The target is a DUF5615 domain-containing protein.

Target sequence: MKLLLDQNLSPRLVAALADVYPDTAHVRQFGLDKASDDALLAFARNRGFIVVSKDADFLNSQIIRDQSVKIVSIRHGNCSTKKIESILRCHADNAANLAATDGLSVLMLY

Starting binder sequence: MKSILEIIDETMELYDKIGHKRGGPILQRRFNTMLRLRGKIKEGKKLTKKEEELVRKRFKEAEKLLKELN

The predicted pose of the binder on its target:
């Protein structure tokens, strides 16, 4: 599975999570750090990425014609980059289940 | 009188609040069900009577559970 970190998450997470999520990328790597939510979701769908975000607006703007884009939504308030790393590392099995399960589009992490 | 879409949106907000206190696989499934029904309405489709009853049931359950957790 491939994670795409949105602009509100530190690019440092790519290297920090490489042992558990070796195919992680950040939107900055593709020049998408100022893209609209719809453009980002379309990119993720076409490239097979799971989007990781703290932004609940992805959920509201997700008009899923076929529900093929999967999202990991980090719901923990006041998160440092270190805390976000810990959350994603702790839930690697849940992220894998999201990736493998048809009909499951969102994983909320607290 | 709230529309069914408003009830879906409120139910999803309640699930997010509940998740901060007691997350888990059941909450994940119920949230994803509401998201799917929301998508159906946004595509211009109507919910079945059974789906509307489920939305109203889940809303009431979520309200009660959140009050019990507070």
């Amino acid at each position: 599975m491939k994670l795409l970190l949105d602009q509100n998450l530190s690019p440092r997470l790519v290297a920090a999570l490489a042992d558990v999520y070796p195919d992680t990328a950040h939107v900055r790597q593709f020049g998408l750090d100022k893209a609209s939510d719809d453009a980002l979701l379309a990119f993720a769908r076409n490239r097979g990425f799971i989007v990781v975000s703290k932004d609940a607006d992805f959920l509201n703007s997700q008009i899923i014609r076929d529900q093929s884009v999967k999202i990991v939504s980090i719901r923990h308030g006041n998160c440092s980059t270190k805390k976000i790393e810990s959350i994603l590392r702790c839930h690697a099995d849940n992220a894998a289940n999201l990736a493998a399960t048809d009909g499951l589009s969102v994983l909320m992490l607290y | 009188m709230k529309s069914i879409l408003e009830i879906i949106d409120e139910t999803m907000e309640l699930y997010d609040k509940i998740g901060h206190k007691r997350g888990g696989p059941i909450l994940q499934r119920r949230f994803n069900t509401m998201l799917r029904l929301r998508g159906k309405i946004k595509e211009g489709k109507k919910l079945t009577k059974k789906e509307e009853e489920l939305v109203r049931k889940r809303f009431k359950e979520a309200e009660k559970l959140l009050k019990e957790l507070n």

All structures and binding effects described here are predicted by computation, and none is measured in the laboratory.

## Design 1: position 20

Changing the binder from H to R at position 20 leaves the ranking about the same. Either side chain hydrogen-bonds to the backbone of target R75 and rests against target Y110, although arginine also brings a positive charge close to that of R75. The starting design remains the baseline.

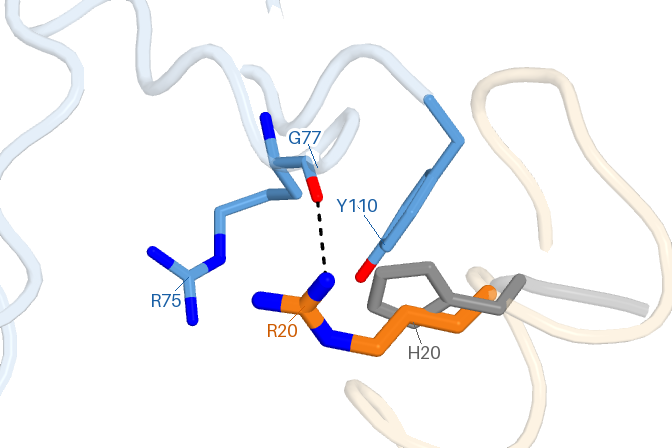
H to R at binder position 20 is shown with the old side chain in gray, the new one in orange, and target R75, G77 and Y110 in blue. The close-ups each come from a single predicted structure, whose polar contacts are dashed; the discussion ignores those that don't recur across predictions.

## Design 2: positions 16, 28 and 32

With D to F at position 16, Q to L at 28 and N to Y at 32, the design ranks far worse. In the baseline, binder D16 forms a salt bridge with target R75, while binder Q28 and N32 hydrogen-bond to the target backbone, the former at M108 and the latter at S105 and V106. Losing these polar anchors may explain the drop, but the variant cannot be placed reliably.

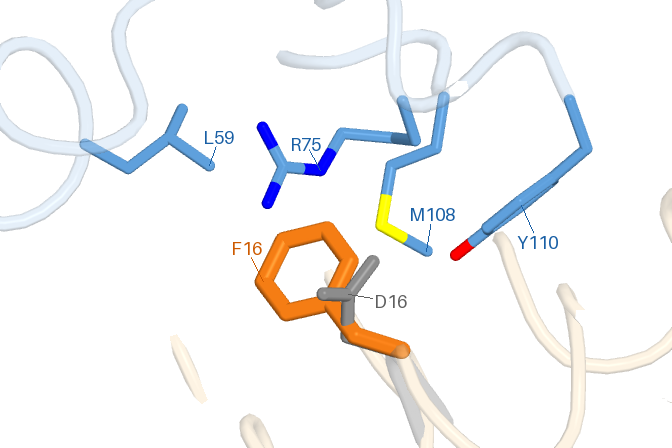
D to F at position 16 is shown near target L59, R75, M108 and Y110, with the variant laid onto the baseline pose.

## Design 3: positions 16, 32, 35 and 36

This design combines D to E at position 16, N to S at 32, L to V at 35 and R to Y at 36, and it ranks far lower. Its pose is uncertain. The shorter side chains at binder positions 32 and 35 may struggle to reach target V106, though no single change can be blamed.

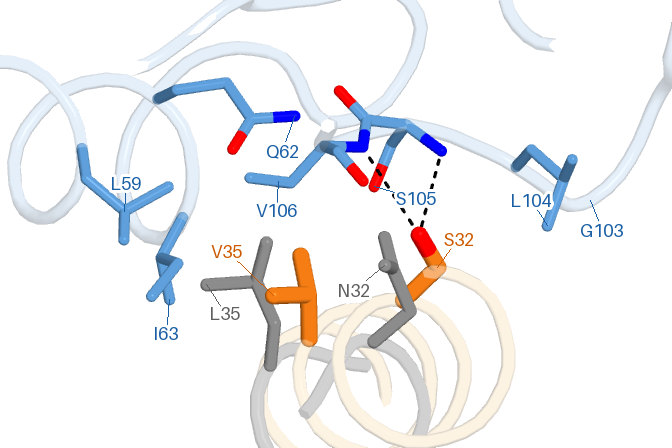
N to S at position 32 and L to V at 35 appear with target residues including L59, L104, S105 and V106.

## Design 4: positions 20, 36 and 43

Together, H to R at position 20, R to H at 36 and E to L at 43 are predicted to improve binding. Binder R20 behaves as it did alone, H36 only grazes target Q67 as the arginine did, and L43 loses the glutamate's faint contact with target R65. Elsewhere, binder D16 gains packing against target Y110, and binder R38 gains a hydrogen bond to target N60, so the benefit may be indirect. All three changes enter the baseline.

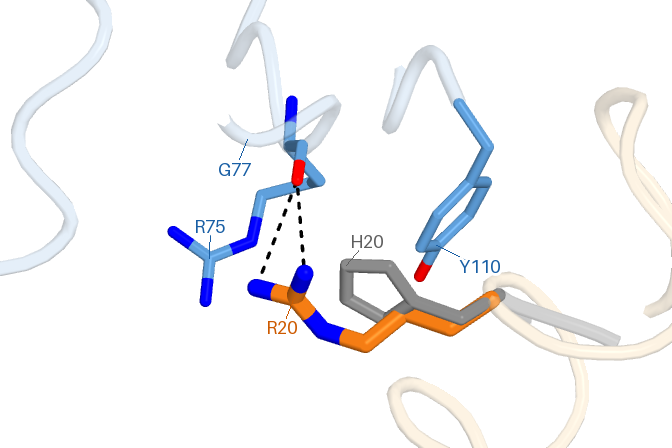
H to R at position 20 is seen beside target R75, G77 and Y110.

## Design 5: positions 16, 20 and 32

Changing D to A at position 16, R to E at 20 and N to D at 32 is predicted to impair binding severely. No dependable pose emerges. Alanine cannot keep the salt bridge to target R75, and aspartate may suit the target backbone at S105 and V106 poorly, but these effects cannot be separated.

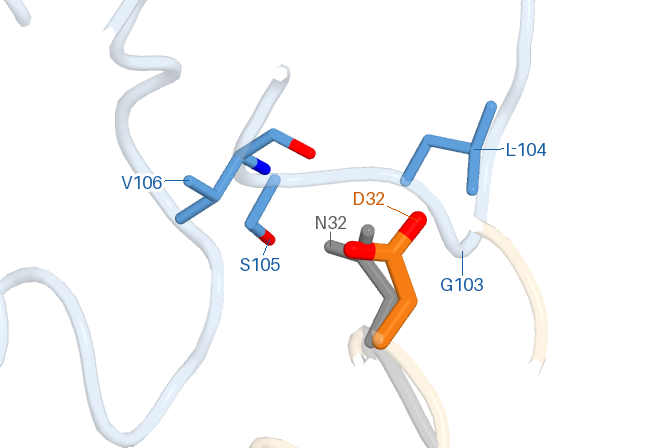
N to D at position 32 is shown by target G103 to V106, with the variant superimposed on the baseline pose.

## Design 6: positions 15, 16 and 42

The combination of Y to L at position 15, D to W at 16 and K to W at 42 ranks about level with the baseline. The pose shifts, and binder W16 trades the salt bridge for packing against target L59, S73, R75 and M108. Binder W42 reaches target N60, Q62 and R65, while position 15 stays marginal. Added packing may offset lost polar contacts, suggesting that the salt bridge is replaceable in this setting. The changes are not kept.

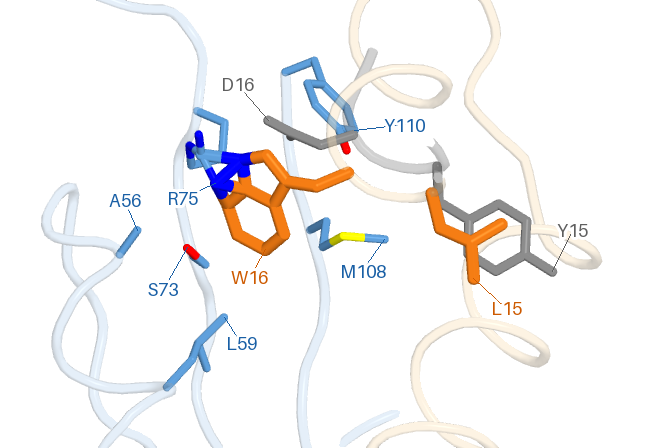
D to W at position 16 and Y to L at 15 are drawn with target residues including L59, S73, R75, M108 and Y110.

## Design 7: positions 24, 28, 31 and 42

Here G to A at position 24, Q to R at 28, F to L at 31 and K to R at 42 give a design that greatly underperforms in silico. In the baseline, binder Q28 and F31 cover the target strand from V106 to M108. Disturbing that cover is a plausible cause, although the variant's placement is too uncertain to confirm it.

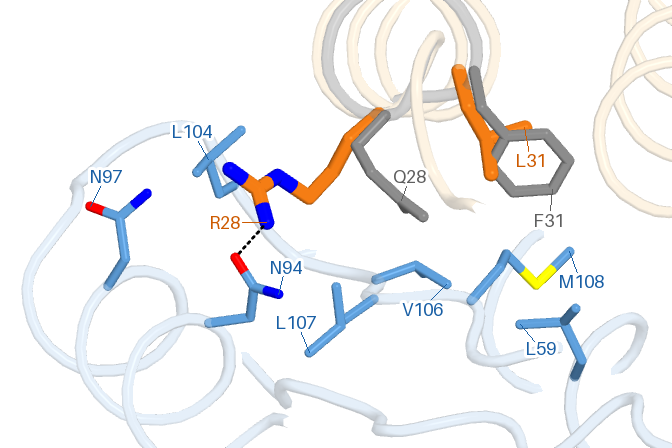
Q to R at position 28 and F to L at 31 appear with target residues including L59, V106, L107 and M108.

## Design 8: position 42

On its own, K to R at position 42 makes no appreciable difference to the ranking. The lysine has no stable target contact, and the arginine merely brushes target N60 and R65, while binder R38 loses its hydrogen bond to N60. The baseline keeps the lysine.

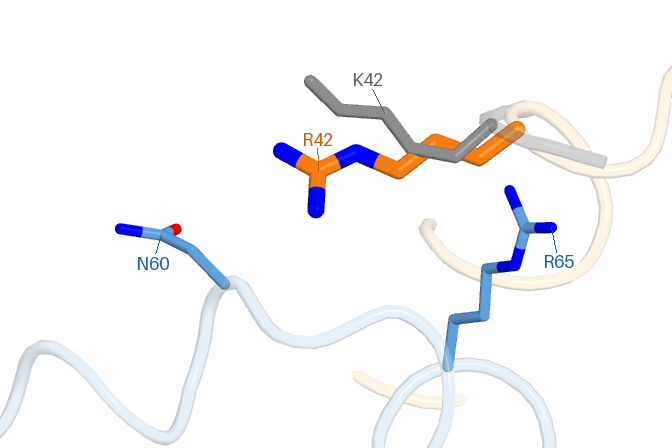
K to R at position 42 is shown beside target N60 and R65.

## Design 9: position 23

A single change, G to S at position 23, ranks higher. This residue lies in the loop between the binder's first two helices, where glycine hardly reaches target Y110. Serine packs against that tyrosine, so a small side chain probably fills space that glycine leaves open. S23 joins the baseline.

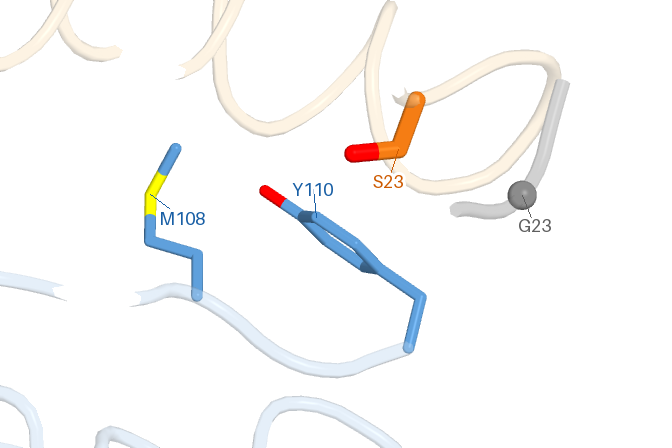
G to S at position 23 is shown near target M108 and Y110, with the old binder laid onto the new pose.

## Design 10: positions 20, 28 and 29

With R to Q at position 20, Q to K at 28 and R to K at 29, the design ranks much lower. Binder Q20 keeps the bond to the backbone of target R75, and position 29 has little contact to lose. Binder K28, however, gives up the hydrogen bond to the backbone of target M108 and the packing on L107. The pose shifts, and binder N32 loses its contacts with target L104 and S105, suggesting a loosened hold along the strand.

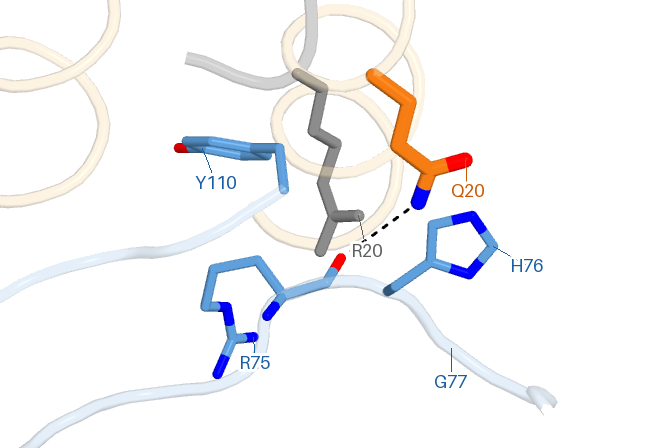
R to Q at position 20 is drawn with target R75, H76, G77 and Y110.

## Design 11: positions 9, 39, 42 and 54

This design carries D to E at position 9, G to F at 39, K to R at 42 and L to M at 54, and it outperforms the baseline in silico. Where glycine made no lasting contact, binder F39 on the second helix lies against target S61, Q62, I64 and R65. Binder L43 now meets R65 too. Binder positions 9 and 54 stay off the interface, and R42 only skims target N60. The broad aromatic ring is thus the likeliest contributor, though it is not tested alone. All four changes are carried forward.

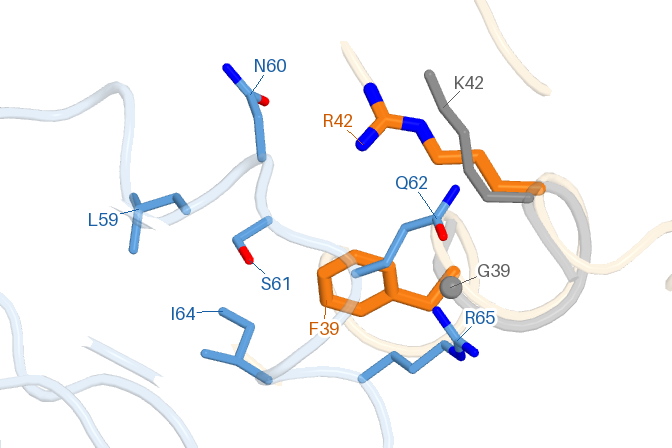
G to F at position 39 and K to R at 42 appear with target residues including N60, S61, Q62, I64 and R65.

## Design 12: positions 29, 31, 39 and 43

Combining R to Y at position 29, F to Y at 31, F to L at 39 and L to K at 43 ranks worse. Binder Y29 makes no regular contact, while Y31 keeps its packing and adds a hydrogen bond to target R75. Binder L39 retains only target R65 from the patch that phenylalanine covered, and binder K43 no longer rests on R65. The lost packing may outweigh the new bond.

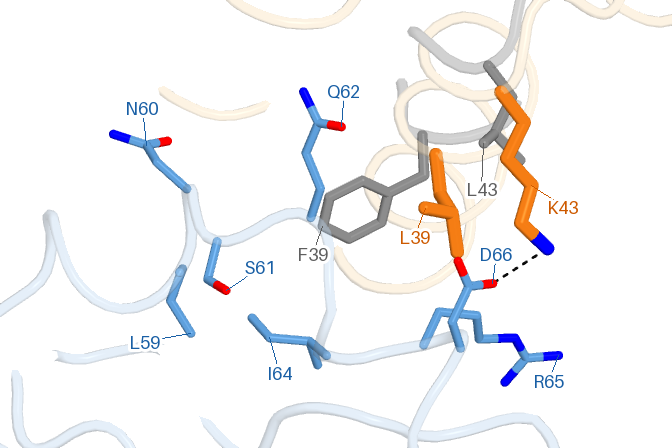
F to L at position 39 and L to K at 43 are shown with target residues including S61, Q62, I64, R65 and D66.

## Design 13: position 23

Changing S to G at position 23 is predicted to impair binding sharply. Packing on target Y110 fades to a light touch, and binder Q28 loses its hydrogen bond to the backbone of target M108. Some contacts form elsewhere, but this isolated reversal supports a role for the serine, perhaps in seating the neighboring helix as well.

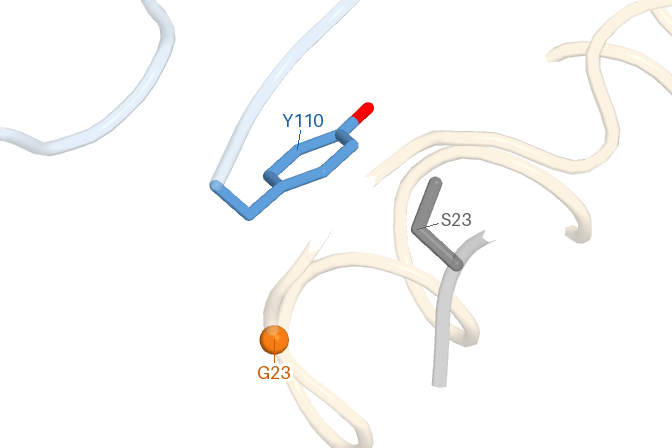
S to G at position 23 is shown by target Y110, with the old binder superimposed on the new pose.

## Design 14: positions 32, 35 and 39

The changes N to F at position 32, L to M at 35 and F to Y at 39 leave the design ranking far worse. There is no trustworthy pose to inspect. A phenylalanine side chain cannot reproduce the hydrogen bonds from binder N32 to the target backbone, which is one possible explanation.

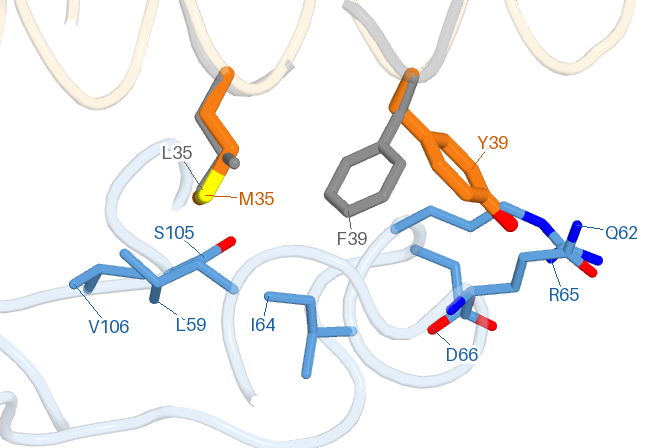
F to Y at position 39 and L to M at 35 are shown near target Q62, I64, R65 and V106, with the variant laid onto the baseline pose.

## Design 15: position 31

By itself, F to I at position 31 ranks far lower. The binder's phenylalanine spans target L59 and M108, whereas isoleucine reaches only M108. The hydrogen bonds from binder D16 to target Y110 and from binder H36 to target S105 also disappear. Hydrophobicity alone seems insufficient here, and the ring's reach and flat shape probably matter.

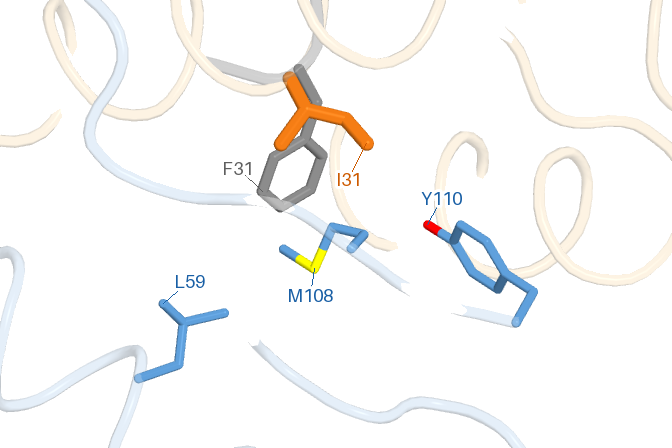
F to I at position 31 is drawn with target L59, M108 and Y110.

## Design 16: position 35

With L to V at position 35, the design underperforms by a wide margin in silico. Leucine sits against target V106, which the shorter valine scarcely reaches, and binder R38 loses its hydrogen bonds to target L59 and N60. Valine also favors helices less, which may compound the loss of packing.

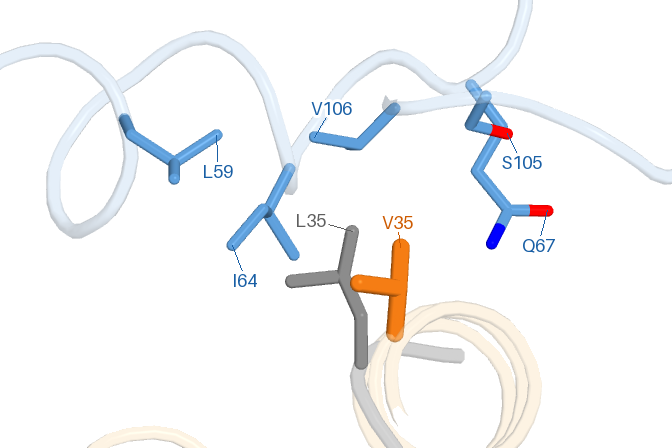
L to V at position 35 appears with target L59, I64, Q67, S105 and V106.

## Design 17: position 32

Changing N to D at position 32 ranks much worse. The contacts do not readily explain this: aspartate keeps the hydrogen bonds to the backbone of target S105 and V106, although binder L35 moves from target V106 to L59. One possibility is that a charged carboxylate costs more to remove from water than a neutral amide does.

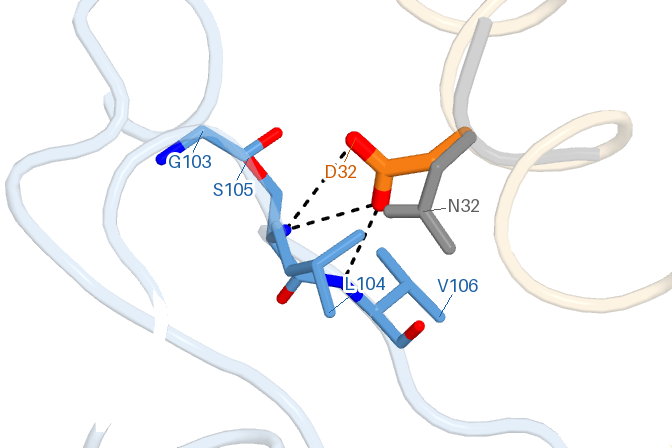
N to D at position 32 is seen beside target G103, L104, S105 and V106.

## Design 18: positions 16, 39 and 42

Together, D to Y at position 16, F to D at 39 and R to Q at 42 are predicted to impair binding greatly. Binder Y16 leans on target R75 without a salt bridge, and binder D39 keeps target R65 but loses S61, Q62 and I64. Binder Q42 gains packing and a hydrogen bond with target R65, apparently too little to compensate.

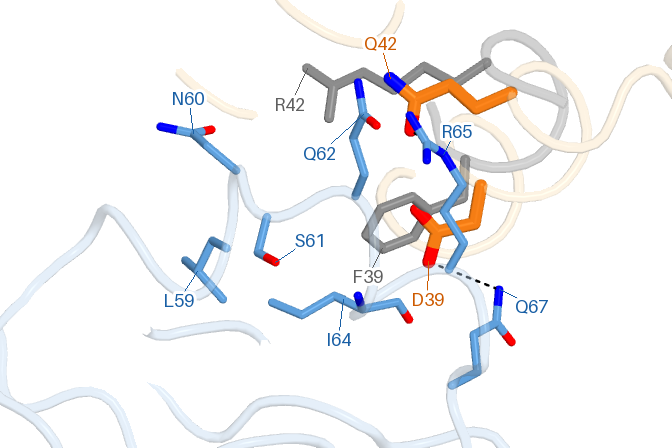
F to D at position 39 and R to Q at 42 are shown with target residues including N60, S61, Q62, I64 and R65.

## What the predictions favor

Design 11 is the best overall, ranking far higher than the start, with a confidently predicted interface. It carries R20, H36 and L43 from design 4, S23 from design 9, and its own E9, F39, R42 and M54.

Final binder sequence: MKSILEIIEETMELYDKIGRKRSGPILQRRFNTMLHLRFKIRLGKKLTKKEEEMVRKRFKEAEKLLKELN

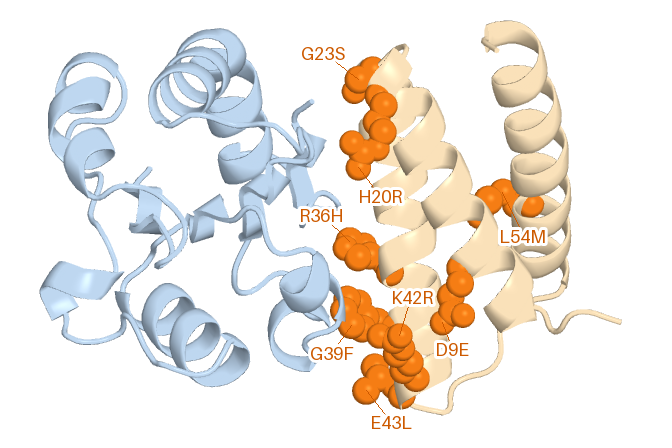
The whole final complex is shown with the target in pale blue, the binder in pale orange, and side chains that differ from the start as orange spheres.

The predictions favor a binder helix that meets the target from L104 to M108 with both backbone hydrogen bonds and hydrophobic packing. Neutral amides at binder Q28 and N32 supply the bonds, while the ring of F31 spans target L59 and M108 and binder L35 reaches target V106. Farther along, a broad aromatic side chain at binder position 39 appears to suit target S61, Q62, I64 and R65. Binder H36 and R38 add hydrogen bonds, and L43 adds packing.

Around target R75 and Y110, the favored binder has a small serine side chain at position 23, either histidine or arginine at 20, and a salt-bridging aspartate at 16, although tryptophan there is tolerated in one combination.

The clearest things to avoid are glycine at binder position 23, isoleucine at 31, aspartate at 32 and valine at 35, since each alone is predicted to weaken binding greatly. Replacing binder Q28 or F39 also looks unfavorable, though that evidence comes only from combined changes.